The target is a bacterial YwqK family antitoxin, from a toxin-antitoxin system.

Target sequence: MGAEEFGGDGVHVERHRDGSVRARGPVLDGKPEGYWEWFRLDGTKLRSGHFTDGEPVGEWATYDRQGRLYKTTQR

Starting nanobody, numbered sequentially along the chain: EVQLVESGGGLVQPGGSLRLSCAASRFDDGLYSMYWVRQAPGKGLEWVSEIMLLGSTTKYPDSVKGRFTISRDNAKNTLYLQMNSLRPEDTAVYYCAANDILYKRTSPLDFQYRGQGTLVTVSS

In silico complex, binder last:
């Protein structure tokens, strides 16, 4: 039951309408926790960073559609 | 760019119910918390509800708590507001709004994106 939401390794996976991965990362107490990755519909990585207690923390990376680091944002 | 389009407004009697929808386009390039805000005739904006990215955390002011329910369908990029036990003071234009999770708000009503609104009129 919970393994499907956690992606086999305790990793929660959300999917786009077409079934491709939209987001993945750990969940603690129903909130995002730890390292998360987000992906566009075309499969390219959009963004990654950390959550603590459901809130983004630390340095977040945003990538362009060519996979290059586009921007960092400090939370 | 991101576009938000509200629908579902209309005329309803006191005590009635309405369900508002907000369709988001070009939303896949960001990570958004979403909100409903409203503006009654001659008044300023009032925050009505907030839903976090994963849909598990929702917040409401006391004026609507227990009567309104926000929800989102991330696969369809659609936000909803179920409004029950409507009162004349709920009459307003209702706006869908969104902030990227990394957007640093300067106030509770500081929204990166906002739709054009849908009118809800609660009257006998």
């Amino acid at each position: 039951m919970g393994a499907e939401e956690f992606g086999g390794d305790g990793v929660h996976v959300e999917r786009h309408r077409d079934g491709s991965v939209r987001a993945r990362g750990p969940v603690l107490d129903g909130k995002p926790e730890g390292y998360w990755e987000w992906f566009r519909l075309d499969g390219t990585k959009l963004r990654s960073g950390h959550f603590t207690d459901g809130e983004p923390v630390g340095e977040w990376a945003t990538y362009d559609r060519q996979g290059r680091l586009y921007k960092t944002t400090q939370r | 760019e991101v576009q938000l389009v509200e629908s579902g407004g209309g005329l309803v009697q006191p005590g009635g119910s309405l369900r508002l929808s907000c369709a988001a386009s070009r939303f896949d390039d960001g990570l958004y918390s979403m909100y409903w805000v409203r503006q009654a005739p001659g008044k300023g904006l009032e925050w009505v509800s907030e839903i976090m990215l994963l849909g598990s955390t929702t917040k409401y002011p006391d004026s609507v708590k227990g009567r309104f329910t926000i929800s989102r369908d991330n696969a369809k990029n659609t936000l909803y507001l179920q409004m029950n036990s409507l009162r004349p003071e709920d009459t307003a234009v209702y706006y869908c709004a969104a902030n990227d999770i990394l957007y640093k708000r300067t106030s509770p009503l500081d929204f990166q994106y906002r739709g054009q609104g849908t009118l809800v009129t609660v009257s006998s």

All structures here are computed models, and the binding outcomes are predictions drawn from them, not measurements.

The first variant combines D28G and G30R in the binder's CDR1 loop with Y103T in CDR3. D28 starts with a salt bridge to target R22, while G30 grazes target R22 and L46, and Y103 grazes target R75. Taken together, the changes appear to strongly disfavor predicted binding, so the starting design remains the reference, the best design so far. The variant cannot be placed reliably on the target, which leaves the cause open.

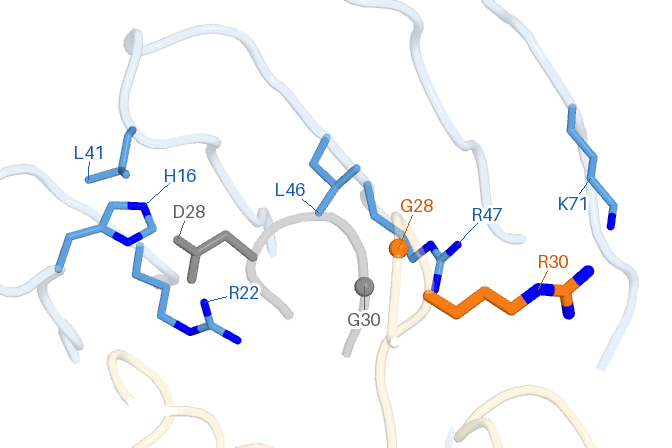
G30R and D28G near target R22, L46 and R47, with old side chains in gray, new ones in orange and target residues in blue. Each close-up shows one of several predicted models, with close polar atoms joined by dashes; the description keeps to bonds found in a majority of the models.

D29I, G30E and K104N come next. Binder D29 forms salt bridges with target R40 and R65, G30 makes only light contact, and K104 hydrogen-bonds to the backbone of target Q74. Put simply, this binder is predicted to stick less tightly than the reference. The pose shifts and E30 hydrogen-bonds to target H16 and R22, but I29 and N104 find no steady partners. Binder L31 and I101 also lose packing on target W38 and W60, respectively, and the losses probably outweigh the new bonds.

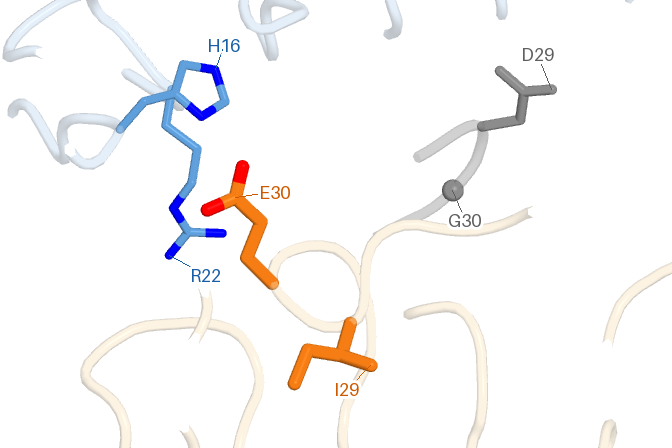
G30E and D29I near target H16 and R22, with the old binder laid onto the new pose.

G55L adds a side chain in CDR2, where the glycine has no steady contact. Set against the reference, its predicted affinity comes out about even, and it is not kept. L55 packs against target H12, V27 and K31, while binder L102 loses its packing on target R75, so gain and loss may cancel.

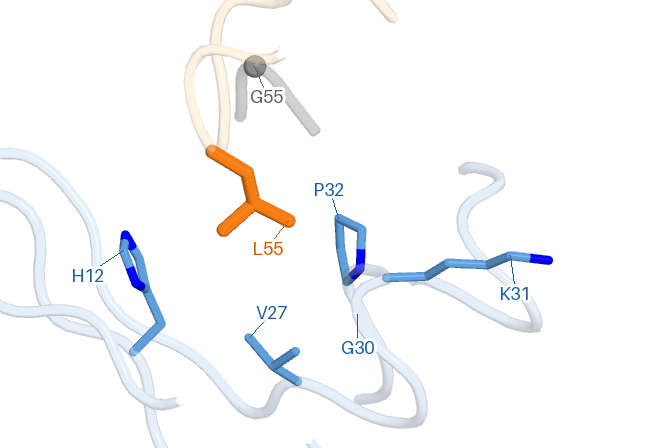
G55L beside target H12, V27, K31 and P32.

Another variant joins D28R, S56G and L102H. In the reference, D28 pairs with target R22, S56 hydrogen-bonds to the backbone of target G30, and L102 nestles among target R47, P56, W60, T73 and R75. With these changes present, the binder's hold is expected to loosen. In a shifted pose, H102 hydrogen-bonds to target T62 and T73, but R28 has no steady partner and G56 only brushes the surface. Either the lost polar contacts or the replacement of a well-packed leucine could be responsible.

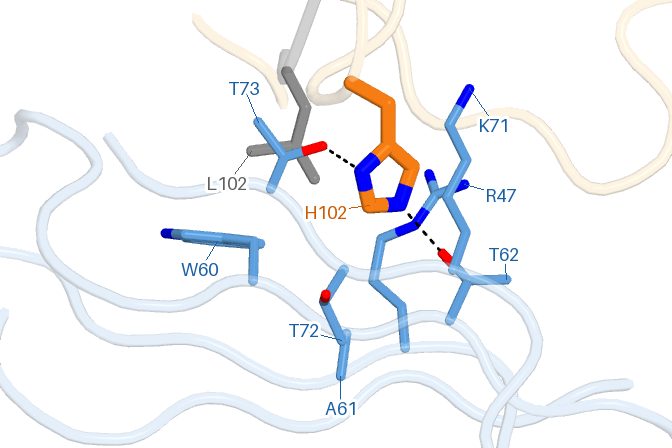
L102H among target W60, T62, K71 and T73.

D29E lengthens the acidic side chain that bridges to target R40 and R65. Compared with the reference, the computed outcome is flat for binding, and aspartate stays. E29 keeps only the bridge to target R65, suggesting that the other adds little.

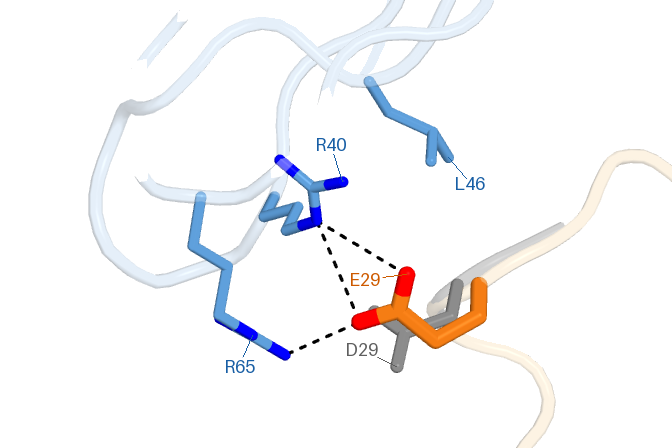
D29E with target R40, L46 and R65.

D29S, L102W and Y103N replace that same aspartate, the leucine lying against target W60 and the tyrosine grazing target R75. The modeled interaction loses a great deal of strength against the reference. No dependable pose emerges, so contacts cannot explain the drop. Tryptophan may be too bulky for the leucine's space, but this variant does not isolate it.

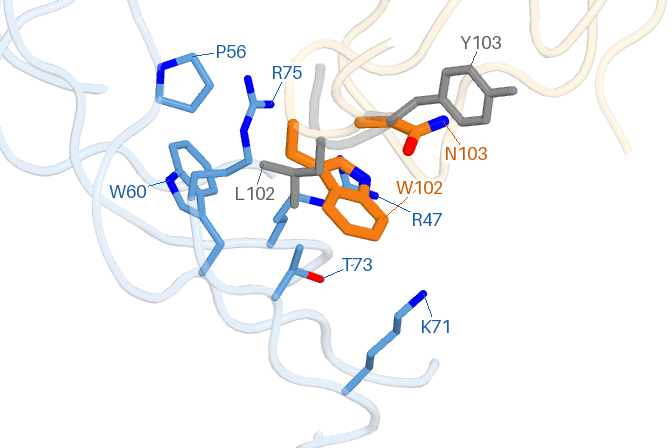
L102W and Y103N near target P56, W60 and R75, with the variant laid onto the earlier design's pose.

D28N removes the charge from the binder residue paired with target R22. Taken on its own, it appears binding-neutral in the prediction and is not carried forward. N28 hydrogen-bonds to the same arginine, so a neutral polar contact seems to serve about as well as the salt bridge.

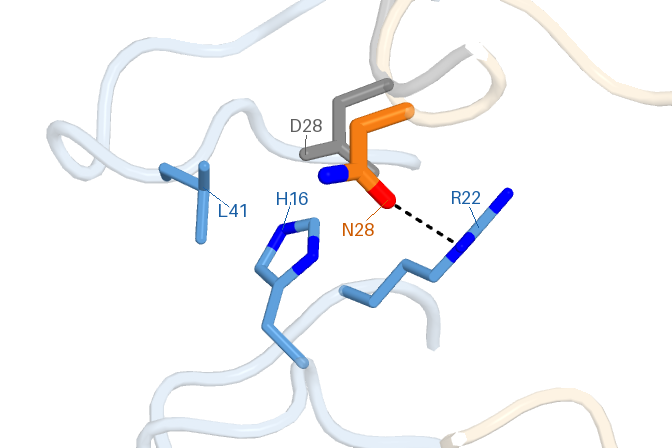
D28N with target H16, R22 and L41.

L31I, S56N and L102F are tried together. L31 rests against target W38 and R47, S56 bonds to the backbone of target G30, and L102 occupies the patch around target W60. In short, the changes make the modeled binder stick less tightly than the reference. I31 and N56 retain their predecessors' contacts, but F102 no longer packs against target P56, and binder K104 loses its bond to target Q74. A poorer CDR3 fit is plausible, though any of the changes could contribute.

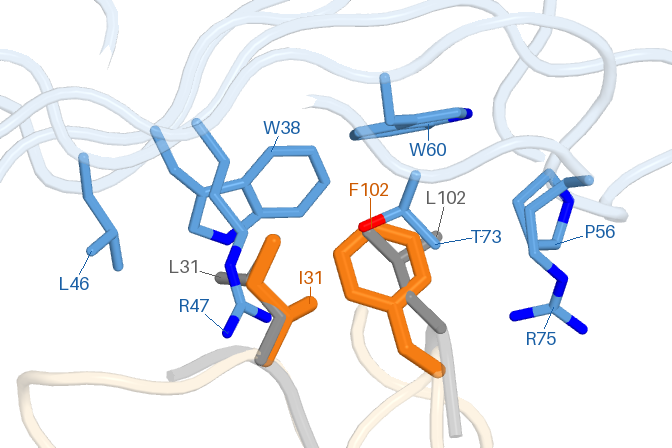
L102F and L31I among target W38, R47, P56 and W60.

In the S33R, L54F and T57I variant, only L54 starts with steady contacts, against target P32 and W36. Predicted affinity comes out roughly level with the reference, which stays in place. R33 forms a salt bridge with target E55, F54 extends its packing to target H12, E14 and W38, and I57 meets target K31. The contacts do not explain why this broader interface brings no benefit.

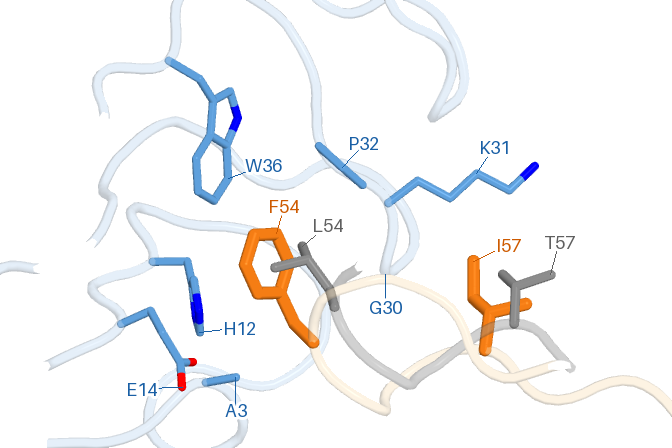
L54F and T57I near target H12, E14, K31, P32 and W36.

L54F returns alongside D29Q and D100E. These alter the leucine on target P32 and W36, the aspartate bridging to target R40 and R65, and the aspartate paired with target R47. With this set in place, the predicted hold is looser than the reference's. E100 keeps its salt bridge, but Q29 makes none, and F54 packs only against target P32. Binder L31 and I101 lose packing too, suggesting a poorer fit across the loops.

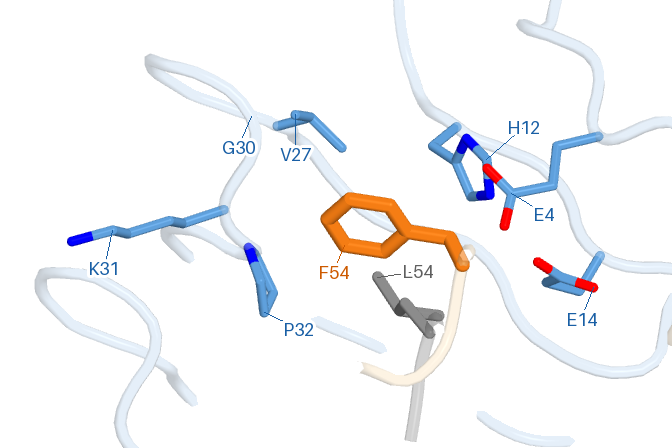
L54F near target H12, E14, V27 and P32.

G30M, L53P and G55L span CDR1 and CDR2. Beforehand, G30 skims target R22 and L46, L53 lies against target W38, and G55 has no steady partner. The computed outcome is positive for binding, and this variant becomes the reference.

The pose shifts, with L55 packing against target H12, V27, K31 and P32 and bonding through its backbone to target E14. M30 and P53 touch only lightly, but binder L54 and I101 now reach target W38, while D29 loses its bridge to target R65. Since G55L alone was neutral, the gain probably depends on the combination, perhaps with proline reshaping the loop.

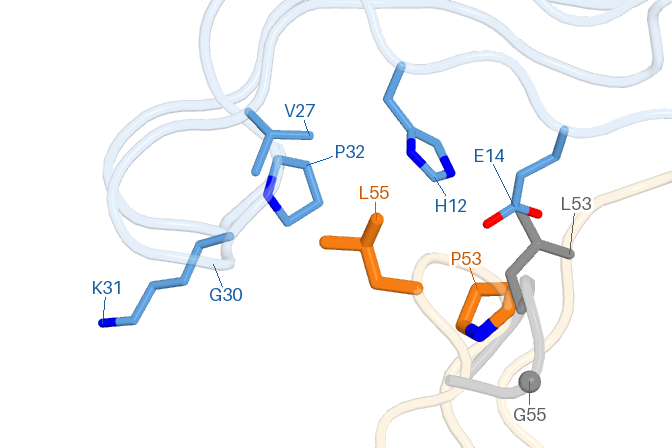
G55L and L53P near target H12, E14, V27 and K31, with the old binder laid onto the new pose.

On this new reference, M30G, S56G and T57I alter a methionine that brushes target R22 and L46 and CDR2 residues with no steady contacts. The modeled interaction keeps about the same strength, and the changes are not adopted. G30 and I57 only graze the target, and G56 stays unengaged. Although binder I101 loses its packing on target W38, the altered side chains seem to bear little load here.

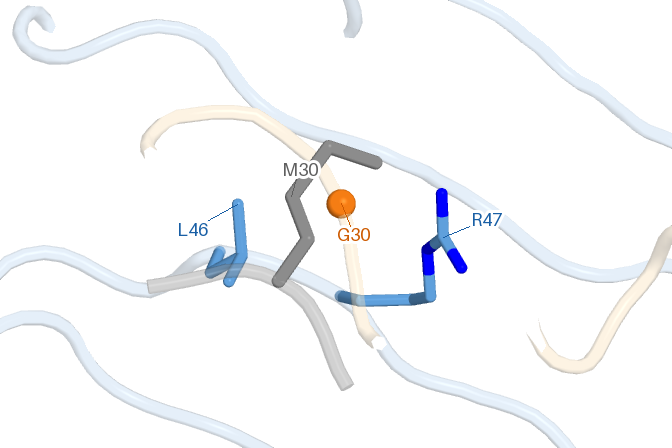
M30G beside target L46 and R47.

D28H, L102Q and Y103E follow. D28 now lightly touches target L46, L102 packs against target R47, P56, W60 and T73, and Y103 skims target R75. As a group, the changes appear to disfavor predicted binding severely. H28 has no steady contact, yet Q102 hydrogen-bonds to target R47, T62, T73 and the W60 backbone, and E103 pairs with target K71. Polar groups must shed water to enter an interface, and these new bonds may not repay that cost.

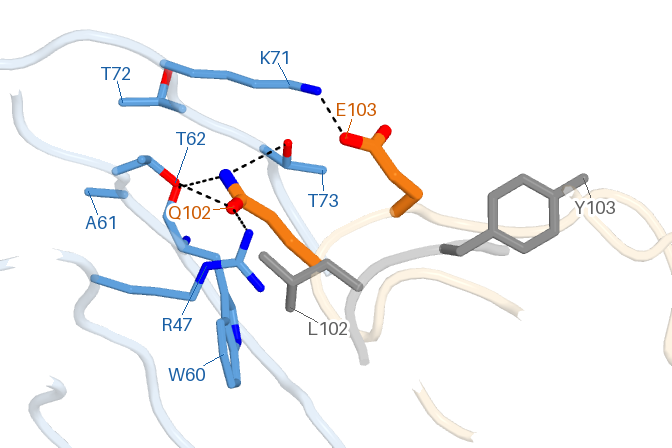
L102Q and Y103E among target R47, W60, T62, K71 and T73.

L55G removes the leucine lying across target H12, V27, K31 and P32. Put simply, the binder is predicted to stick less tightly, so leucine stays. G55 manages only glancing contact with target E5 and E14. This single reversal shows that a side chain with no net benefit in the starting design matters in the current reference, probably through its packing.

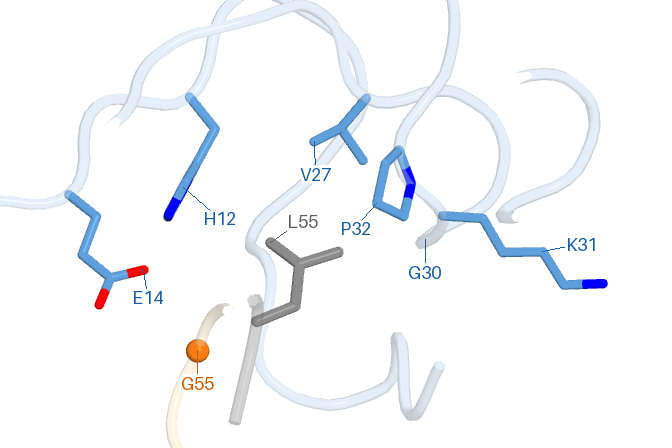
L55G beside target H12, E14, V27, K31 and P32.

S33K, L54I and T57I revisit a familiar set of positions. S33 and T57 lack steady contacts, while L54 sits against target P32, W36, W38 and F51. The variant's predicted affinity comes out ahead, making it the new reference. I54 keeps the leucine's partners and adds target E14, whereas K33 and I57 make only faint contact. Binder L55 gains target W36, and binder R72 no longer sits close to the like-charged target R22. Snugger packing and less repulsion may both help, but no single change can be credited.

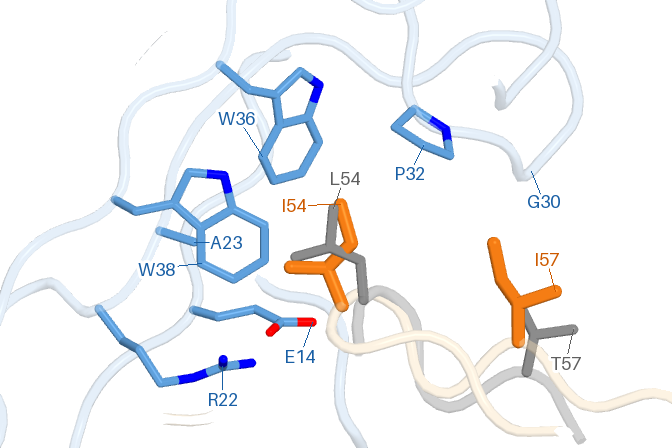
L54I and T57I near target E14, P32, W36 and W38.

D29F replaces an aspartate that by now has no salt bridges and only brushes target H16, R22, F39, R40 and L41. With this change present, the binder's hold is expected to tighten greatly, and the variant becomes the reference. F29 itself makes no steady contact. Instead, neighboring M30 now packs against target H16 and W38 and forms a backbone hydrogen bond to that tryptophan. The benefit looks indirect: trading an unpaired charge for an aromatic ring may let CDR1 settle against the target.

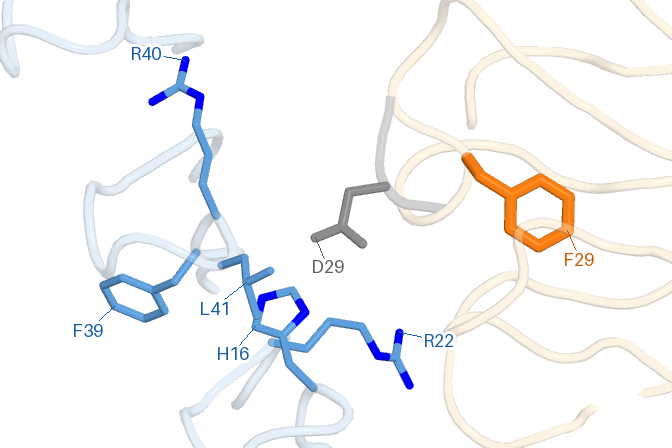
D29F near target H16, R22, F39, R40 and L41.

This is the best design overall, with far better predicted binding than the start. It carries D29F, G30M, S33K, L53P, L54I, G55L and T57I.

Final sequence: EVQLVESGGGLVQPGGSLRLSCAASRFDFMLYKMYWVRQAPGKGLEWVSEIMPILSITKYPDSVKGRFTISRDNAKNTLYLQMNSLRPEDTAVYYCAANDILYKRTSPLDFQYRGQGTLVTVSS

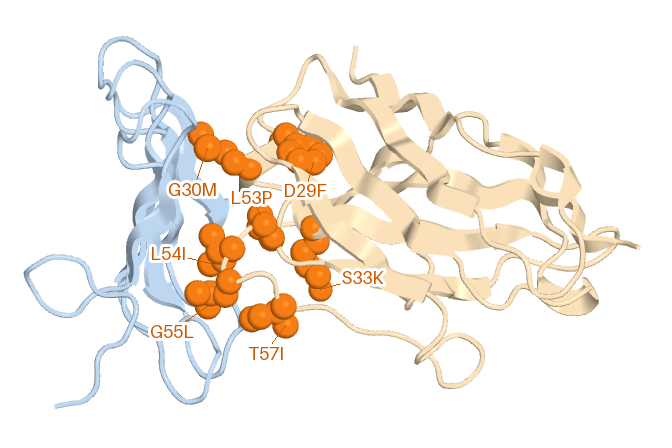
The whole final complex, with the target in pale blue, the binder in pale orange and side chains that differ from the start as orange spheres.

Against this target, the predictions favor nonpolar packing from all three binder loops. In CDR1, M30 and L31 cover target W38, apparently helped by phenylalanine at binder position 29. In CDR2, they favor branched, hydrophobic side chains after P53: I54 against target P32, W36, W38 and F51, and L55 reaching target H12, V27 and K31. In CDR3, I101 and L102 cover target W60, while the acidic D100 pairs with target R47. Backbone hydrogen bonds from each loop accompany this packing.

The predictions argue against trimming binder L55 to glycine once it is seated. They also favor leaving L102 alone, since every variant with a polar or aromatic replacement fares worse, although each carries other changes too. Salt bridges from binder positions 28 and 29 are absent from the best design, and variants with new ones at 33 or 103 show no gain. Extra polar contacts are therefore a poor bet when they come at the expense of well-fitted hydrophobic side chains.